The binding site on the bacterial sulfur carrier protein ThiS mixes hydrophobic side chains with acidic ones. An antibody must cover the former without burying the latter unpartnered. All structures and binding effects described here were computed, and none was measured.

The target sequence was: MIRVNDKFTVRWRPGMTIRDLLNELKFTFPRLVIAVNGEVIPRDDWETYELQDGDEVKVIHMTAGG

The starting antibody Fv, numbered sequentially along each chain, was: VH: QVQLVQSGAEVKKPGSSVKVSCKASGGSILVQNISWVRQAPGQGLEWMGWITLFRDQRNYAQKFQGRVIITADESSNTAYMELNSLKSEDTAVYYCAKHLITRNNPNSKHGVHVLDIWGQGTMVTVSS VL: DIVLTQTPLSLPVSLGDQASISCRSSQSLVDDDGDTVLHWYLQKPGQSPKLLIYKASSRFSGVPDRFSGSGSGTDFTLKISRVEAEDLGVYFCSQNLVDNIFTFGAGTKLELK

Co-folded model of the target and the binder:
Amino acid sequence: MIRVNDKFTVRWRPGMTIRDLLNELKFTFPRLVIAVNGEVIPRDDWETYELQDGDEVKVIHMTAGG
Amino acid sequence: QVQLVQSGAEVKKPGSSVKVSCKASGGSILVQNISWVRQAPGQGLEWMGWITLFRDQRNYAQKFQGRVIITADESSNTAYMELNSLKSEDTAVYYCAKHLITRNNPNSKHGVHVLDIWGQGTMVTVSS
Amino acid sequence: DIVLTQTPLSLPVSLGDQASISCRSSQSLVDDDGDTVLHWYLQKPGQSPKLLIYKASSRFSGVPDRFSGSGSGTDFTLKISRVEAEDLGVYFCSQNLVDNIFTFGAGTKLELK
Repeated sequence: MIRVNDKFTVRWRPGMTIRDLLNELKFTFPRLVIAVNGEVIPRDDWETYELQDGDEVKVIHMTAGG
Repeated sequence: QVQLVQSGAEVKKPGSSVKVSCKASGGSILVQNISWVRQAPGQGLEWMGWITLFRDQRNYAQKFQGRVIITADESSNTAYMELNSLKSEDTAVYYCAKHLITRNNPNSKHGVHVLDIWGQGTMVTVSS
Repeated sequence: DIVLTQTPLSLPVSLGDQASISCRSSQSLVDDDGDTVLHWYLQKPGQSPKLLIYKASSRFSGVPDRFSGSGSGTDFTLKISRVEAEDLGVYFCSQNLVDNIFTFGAGTKLELK
């Protein structure tokens, strides 16, 4: 299980990336900042960064200006 | 994919300073980790330091502590490296490079950083 | 600082040869999570360095399978099974085990005989 924003969980599977998580959550906002276990992971790395069971993910939606 | 384009070549006198720019496109500099690496003519690679703007964190190689200032500006999407008190030994090509944070070890809790995208390099020549 | 020692410093080859490049670390490069924080870069003449291998043995995207990395702890090897002209250049090993402070080996120049 992956914990998201201290509010809900998503089922983890082997090979699940940050991109896969965002697709399952339908988070398509253009200005997202993602942190995994306290480390900010840039958008370019979401396709290859694999999540693990028990991970804590923070999804930060940045509005206009940043 | 992020791309990094650096400012042009510079010729400097000993004792002066240089500030090299590294403009990002295809992604925001705010969340990138940017390293600066230099290479003297015919020599190997020497890491100078890195910055992450989102966390306002910087780390400098001990050799450059006190002489190097690494900054970034979100509005221009540009990172900068300033080297002060230049000596002839500082003649080198200066590269910026972004960190790829990769994680594929099931036992890991943190990503491993590697330098995947490099700027084209900026030649800085220090001569009297 | 963690010192990386590359051997040889120059490696003359013929096209089609197998090539092997060594990198030895002054201390173990295994982090607290069990990852090996040792990477390989190629700098072709007149170009910026490019990532080849990360975490000792993982090929970066687009890197041909004739490149392989191996090793553990302190001793690492990069192998090229059949050298092609595009493989010529300088190979650097690198580590960033402690606080993402990077160091590089001195480089190995792969060149034609």

The first candidate carried heavy-chain V31N+H110Q+G111A. Val31 had rested against target Val33, Val40 and Pro42, His110 had grazed the surface, and the Gly111 backbone had hydrogen-bonded to target Glu39. The predicted effect was strongly negative. No reliable pose emerged, leaving the cause unresolved.

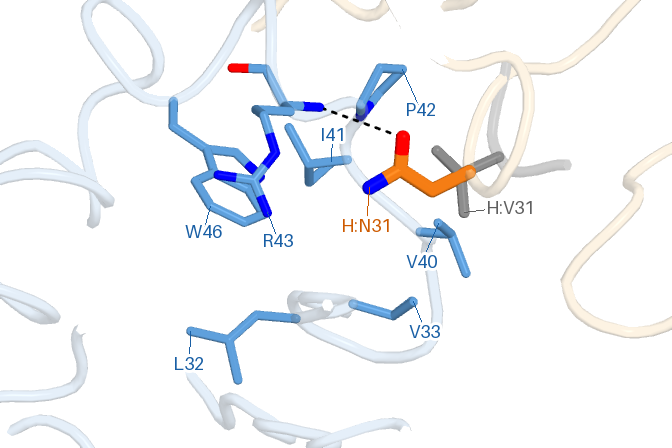
Heavy-chain V31N near target Val33, Val40 and Pro42, with the old side chain gray, the new one orange and the target blue. Only one of the repeated predictions is pictured each time, with dashes for its possible hydrogen bonds; the text counts only contacts that most of the models share.

Heavy-chain R103W+N105H+P106Q replaced Arg103, which lay against target Tyr49 and Gln52 and paired with Asp55, and two residues that brushed Gln52. It scored far below the start. The model could not place it with confidence; losing arginine's salt bridge was one plausible cause.

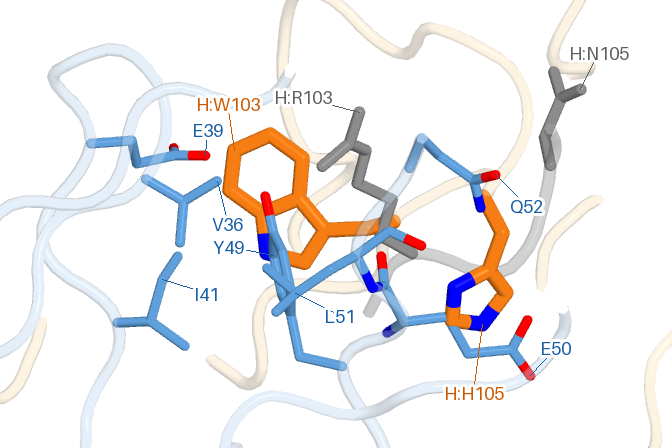
Heavy-chain R103W+N105H laid onto the earlier pose, near target Tyr49, Glu50 and Gln52.

Heavy-chain V31E+N33H changed Val31, on its hydrophobic patch, and Asn33, which had no stable contact. The pair was computed to be favorable and became the best design so far. Glu31 reached target Pro42 and Arg43, hydrogen-bonding to the latter's backbone, while His33 grazed Val40. That polar anchor may have outweighed the loss of heavy-chain Lys98's salt bridge to target Asp45.

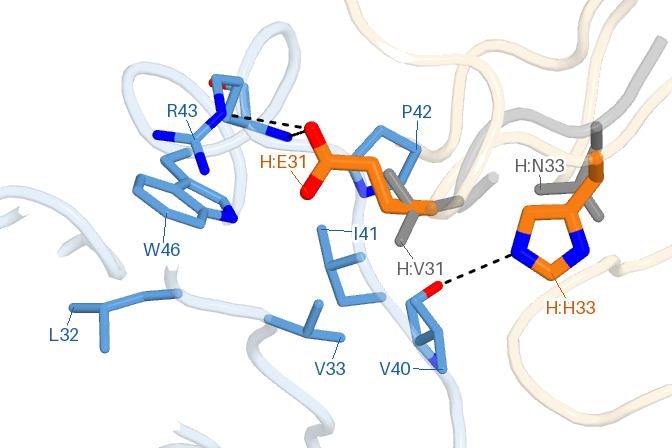
Heavy-chain V31E+N33H near target Val40, Pro42 and Arg43.

Next came heavy-chain R55T with light-chain I101V. Arg55 had touched target Val40 and hydrogen-bonded to the Gly38 backbone; the light-chain isoleucine had no lasting contact. The predicted effect was positive, and both swaps were kept. Thr55 only skimmed Val40 and the new valine stayed clear, while heavy-chain His33 settled against target Pro42. These contacts did not clearly explain the gain.

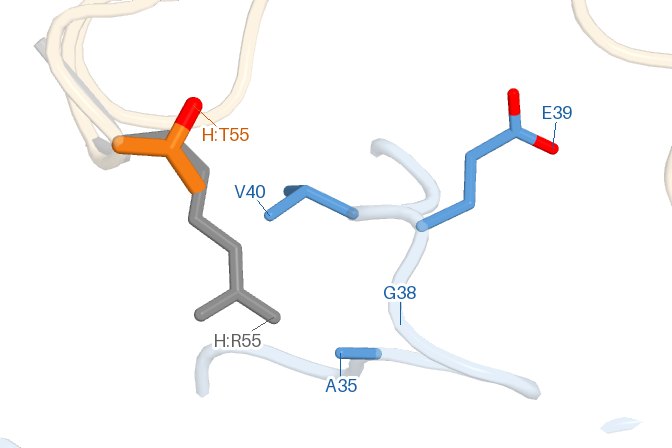
Heavy-chain R55T near target Gly38 and Val40.

In heavy-chain F54V+I101S+P106T, Phe54 had covered target Val33, Val40 and Ile60, Ile101 had nestled among Glu39, Ile41, Pro42 and Tyr49, and Pro106 had brushed Gln52. This scored far below the best design so far. Val54 kept some hydrophobic contact, but Ser101 made only a hydrogen bond to Glu39, probably leaving a cavity.

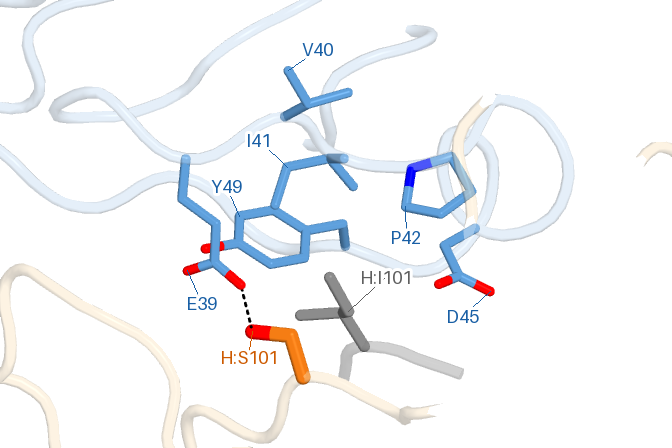
Heavy-chain I101S near target Glu39, Ile41, Pro42 and Tyr49.

Heavy-chain L100F+N104S altered residues lying against target Asp45 and Glu50, respectively. The predicted effect was neutral, and neither swap was adopted. Phe100 still leaned on Asp45, while Ser104 made only faint contact. Exchanging one hydrophobic group for another presumably offered the carboxylate nothing new.

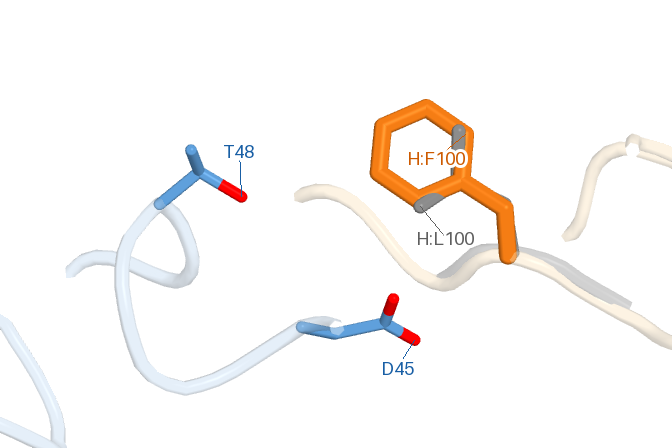
Heavy-chain L100F near target Asp45 and Thr48.

Heavy-chain E31V+H33Y+D116L replaced Glu31, by now salt-bridged to target Arg43, His33, now hydrogen-bonded to the Val40 backbone, and Asp116, which had no persistent contact. It was computed to be highly unfavorable. Val31 returned to its hydrophobic patch, Tyr33 hardly reached the target and Leu116 stayed clear. Losing both polar anchors likely hurt.

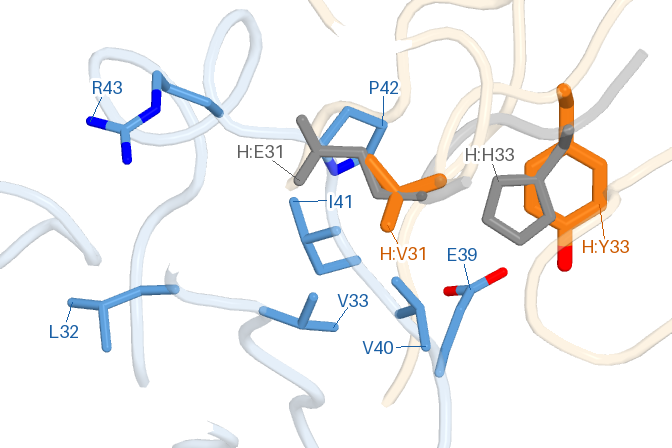
Heavy-chain E31V+H33Y near target Val40, Pro42 and Arg43.

Heavy-chain R103H+K109S+G111E changed the arginine paired with target Asp55 and two residues whose backbones bonded to Asn37 and Glu39. The predicted effect was sharply negative. No dependable pose was found, but removing two positive charges and adding a negative one plausibly suited this acidic surface poorly.

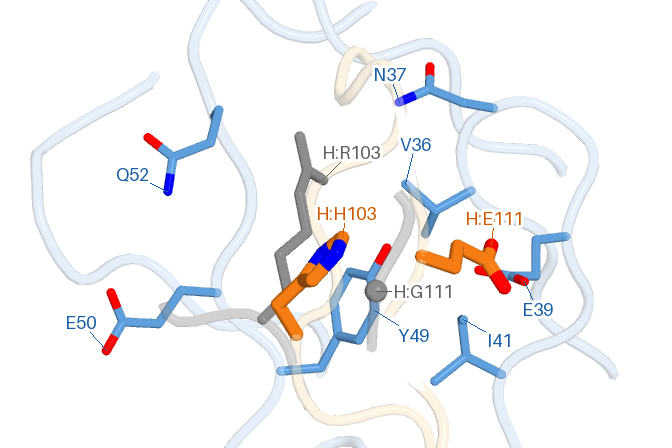
Heavy-chain R103H+G111E laid onto the earlier pose, near target Glu39, Tyr49 and Glu50.

With heavy-chain H99F+L100G+K109E, the outgoing His99 had grazed target Pro42 and Asp45, Leu100 had rested on Asp45, and Lys109 had bonded to Asn37. The candidate scored far below the best design so far. Phe99 remained peripheral and Glu109 kept the backbone bond, but Gly100 nearly lost Asp45, which heavy-chain Asp116 now approached. Repulsion and a looser loop may both have contributed.

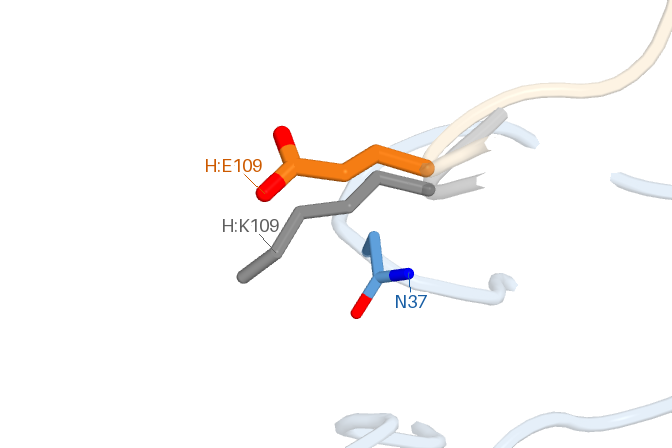
Heavy-chain K109E near target Asn37.

Heavy-chain L100K+T102I+H110F replaced the leucine on target Asp45, a threonine without stable contacts, and the histidine skimming Asn37, Glu39 and Tyr49. The combination was computed to be favorable and was carried forward. Lys100 formed a salt bridge with Asp45, Phe110 lay against Asn37, and Ile102 stayed clear. Charge pairing was a likely benefit, although no swap was tested alone.

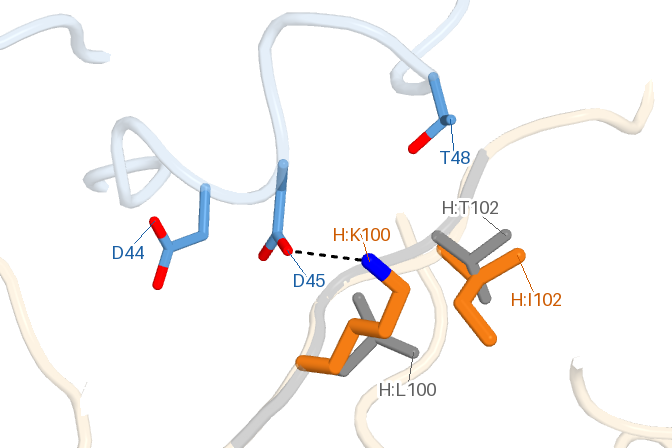
Heavy-chain L100K+T102I near target Asp44, Asp45 and Thr48.

Heavy-chain F54Y+I101L+N105Y changed Phe54, now on target Val33, Ile60 and Met62, the closely surrounded Ile101, and Asn105 at the edge of Gln52. The predicted effect was strongly negative. Both tyrosines made contact, but Leu101 retained only Glu39, and heavy-chain His33 lost its hold. Leucine's different branching may have fitted poorly despite its equal size.

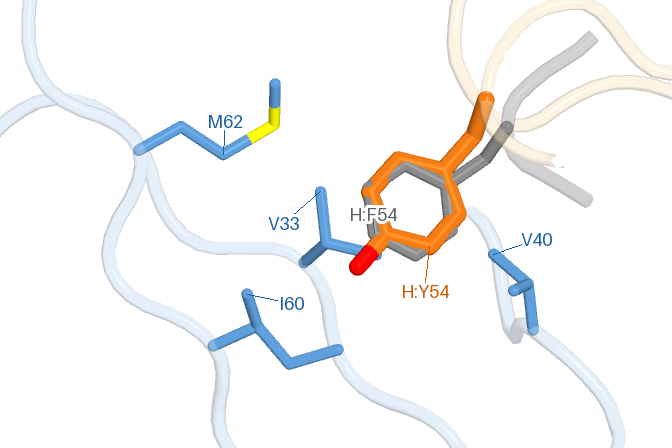
Heavy-chain F54Y near target Val33, Val40, Ile60 and Met62.

Heavy-chain E31V+Q32F+F110H replaced residues touching target Arg43, Pro42 and Asn37, respectively. It scored below the best design so far. Phe32 kept Pro42, but Val31 gave up Arg43, His110 made only glancing contacts, and heavy-chain His33 disengaged. The polar links around Pro42 again appeared to matter.

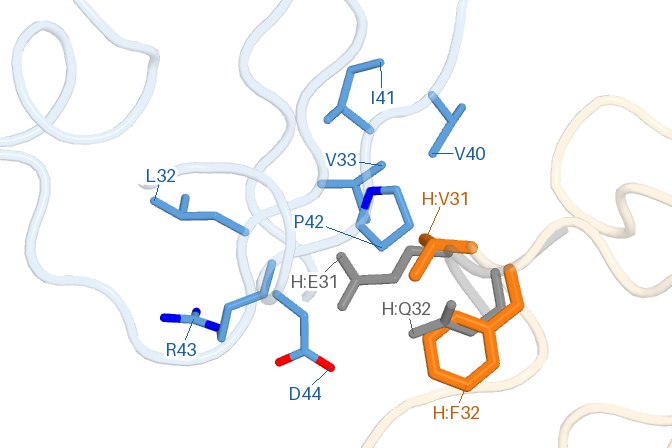
Heavy-chain E31V+Q32F near target Val40, Pro42 and Arg43.

Heavy-chain E31L+F110Y changed the partners of target Arg43 and Asn37. This was computed to be very unfavorable. Tyr110 stayed on Asn37, while Leu31 moved onto Val33, Val40 and Pro42, and heavy-chain His33 lost its contacts. Hydrophobic packing apparently could not replace the glutamate's bonds, though the tyrosine may have shared the blame.

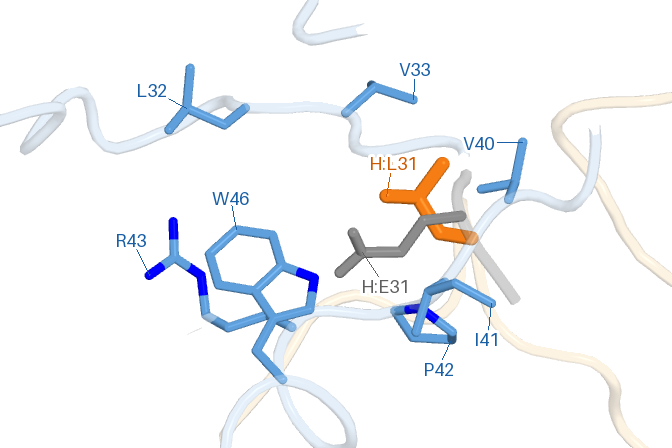
Heavy-chain E31L near target Val33, Val40, Pro42 and Arg43.

In heavy-chain H99N+F110L, His99 had skimmed target Pro42 and Asp45, and Phe110 had covered Asn37. The predicted effect was negative. Asn99 remained marginal, Leu110 shifted to Glu39, and heavy-chain Lys109 stopped packing against Asn37. A flat ring may have covered that amide better.

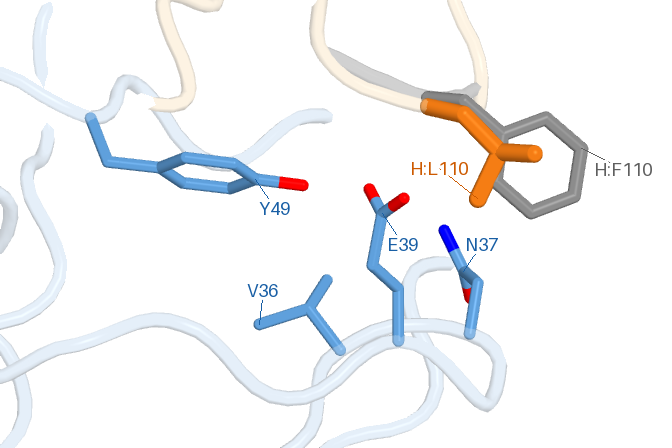
Heavy-chain F110L near target Asn37 and Glu39.

Heavy-chain I101R+R103Y+K109L replaced the residues meeting target Ile41, Asp55 and Asn37, respectively. It scored far below the best design so far. Its pose was too uncertain to interpret, though it plausibly lost a salt bridge while forcing a charge into a largely hydrophobic niche.

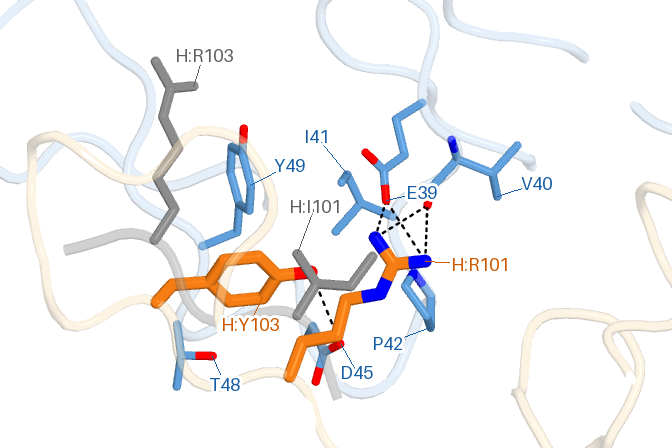
Heavy-chain I101R+R103Y near target Ile41, Pro42 and Tyr49.

Heavy-chain I101F+F110Y changed the isoleucine in that niche and the ring on target Asn37. The pair was computed to be strongly unfavorable. Phe101 kept Glu39, Ile41 and Tyr49 but lost Pro42 and the backbone bond to Asp45. Tyr110 made no lasting contact, and heavy-chain Glu31 lost its salt bridge. The bulkier side chains may have pushed the antibody out of register.

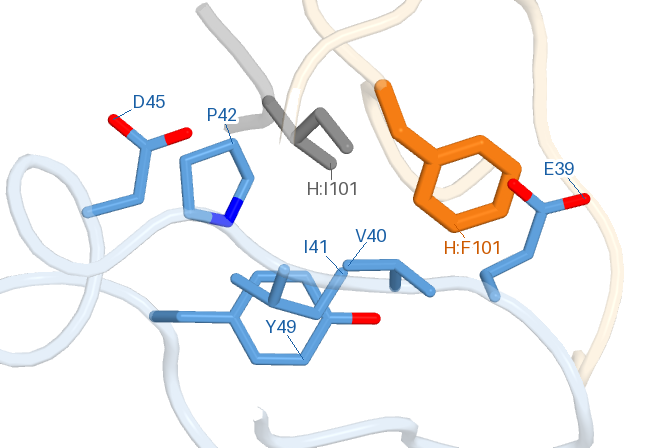
Heavy-chain I101F near target Ile41, Pro42, Asp45 and Tyr49.

The overall best design combined heavy-chain V31E+N33H+R55T+L100K+T102I+H110F with light-chain I101V. It scored far above the start, with a confidently predicted interface.

Its sequence was: VH: QVQLVQSGAEVKKPGSSVKVSCKASGGSILEQHISWVRQAPGQGLEWMGWITLFTDQRNYAQKFQGRVIITADESSNTAYMELNSLKSEDTAVYYCAKHKIIRNNPNSKFGVHVLDIWGQGTMVTVSS VL: DIVLTQTPLSLPVSLGDQASISCRSSQSLVDDDGDTVLHWYLQKPGQSPKLLIYKASSRFSGVPDRFSGSGSGTDFTLKISRVEAEDLGVYFCSQNLVDNVFTFGAGTKLELK

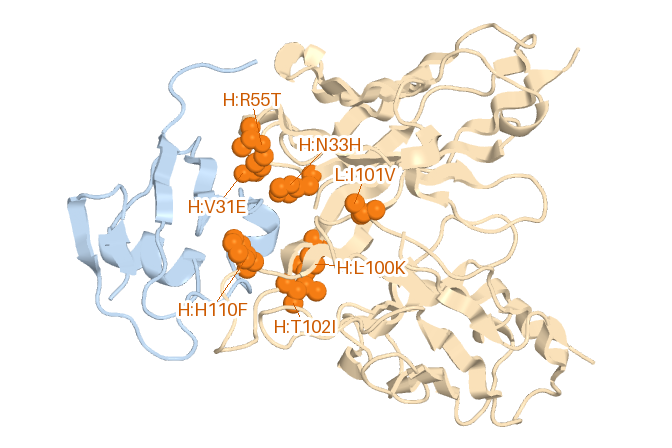
The final complex, with the target pale blue, the antibody pale orange and side chains differing from the start as orange spheres.

The predictions favored a hydrophobic center ringed by matched polar groups, all from the heavy chain. At the center, Ile101 fitted target Ile41, Pro42 and Tyr49, and Phe54 covered target Val33, Ile60 and Met62. Around them, Glu31, Lys100 and Arg103 paired with target Arg43, Asp45 and Asp55, respectively. His33 and His113 hydrogen-bonded to the target's Val40 backbone and Glu39, while Lys109 and Phe110 lay against its Asn37.

Because swaps always came in groups, each preference remained an inference. The predictions argued against reshaping heavy-chain Ile101, removing Arg103, trading Glu31 for a hydrophobic residue, replacing Phe110, or adding acidic side chains to the loop facing the target's carboxylates.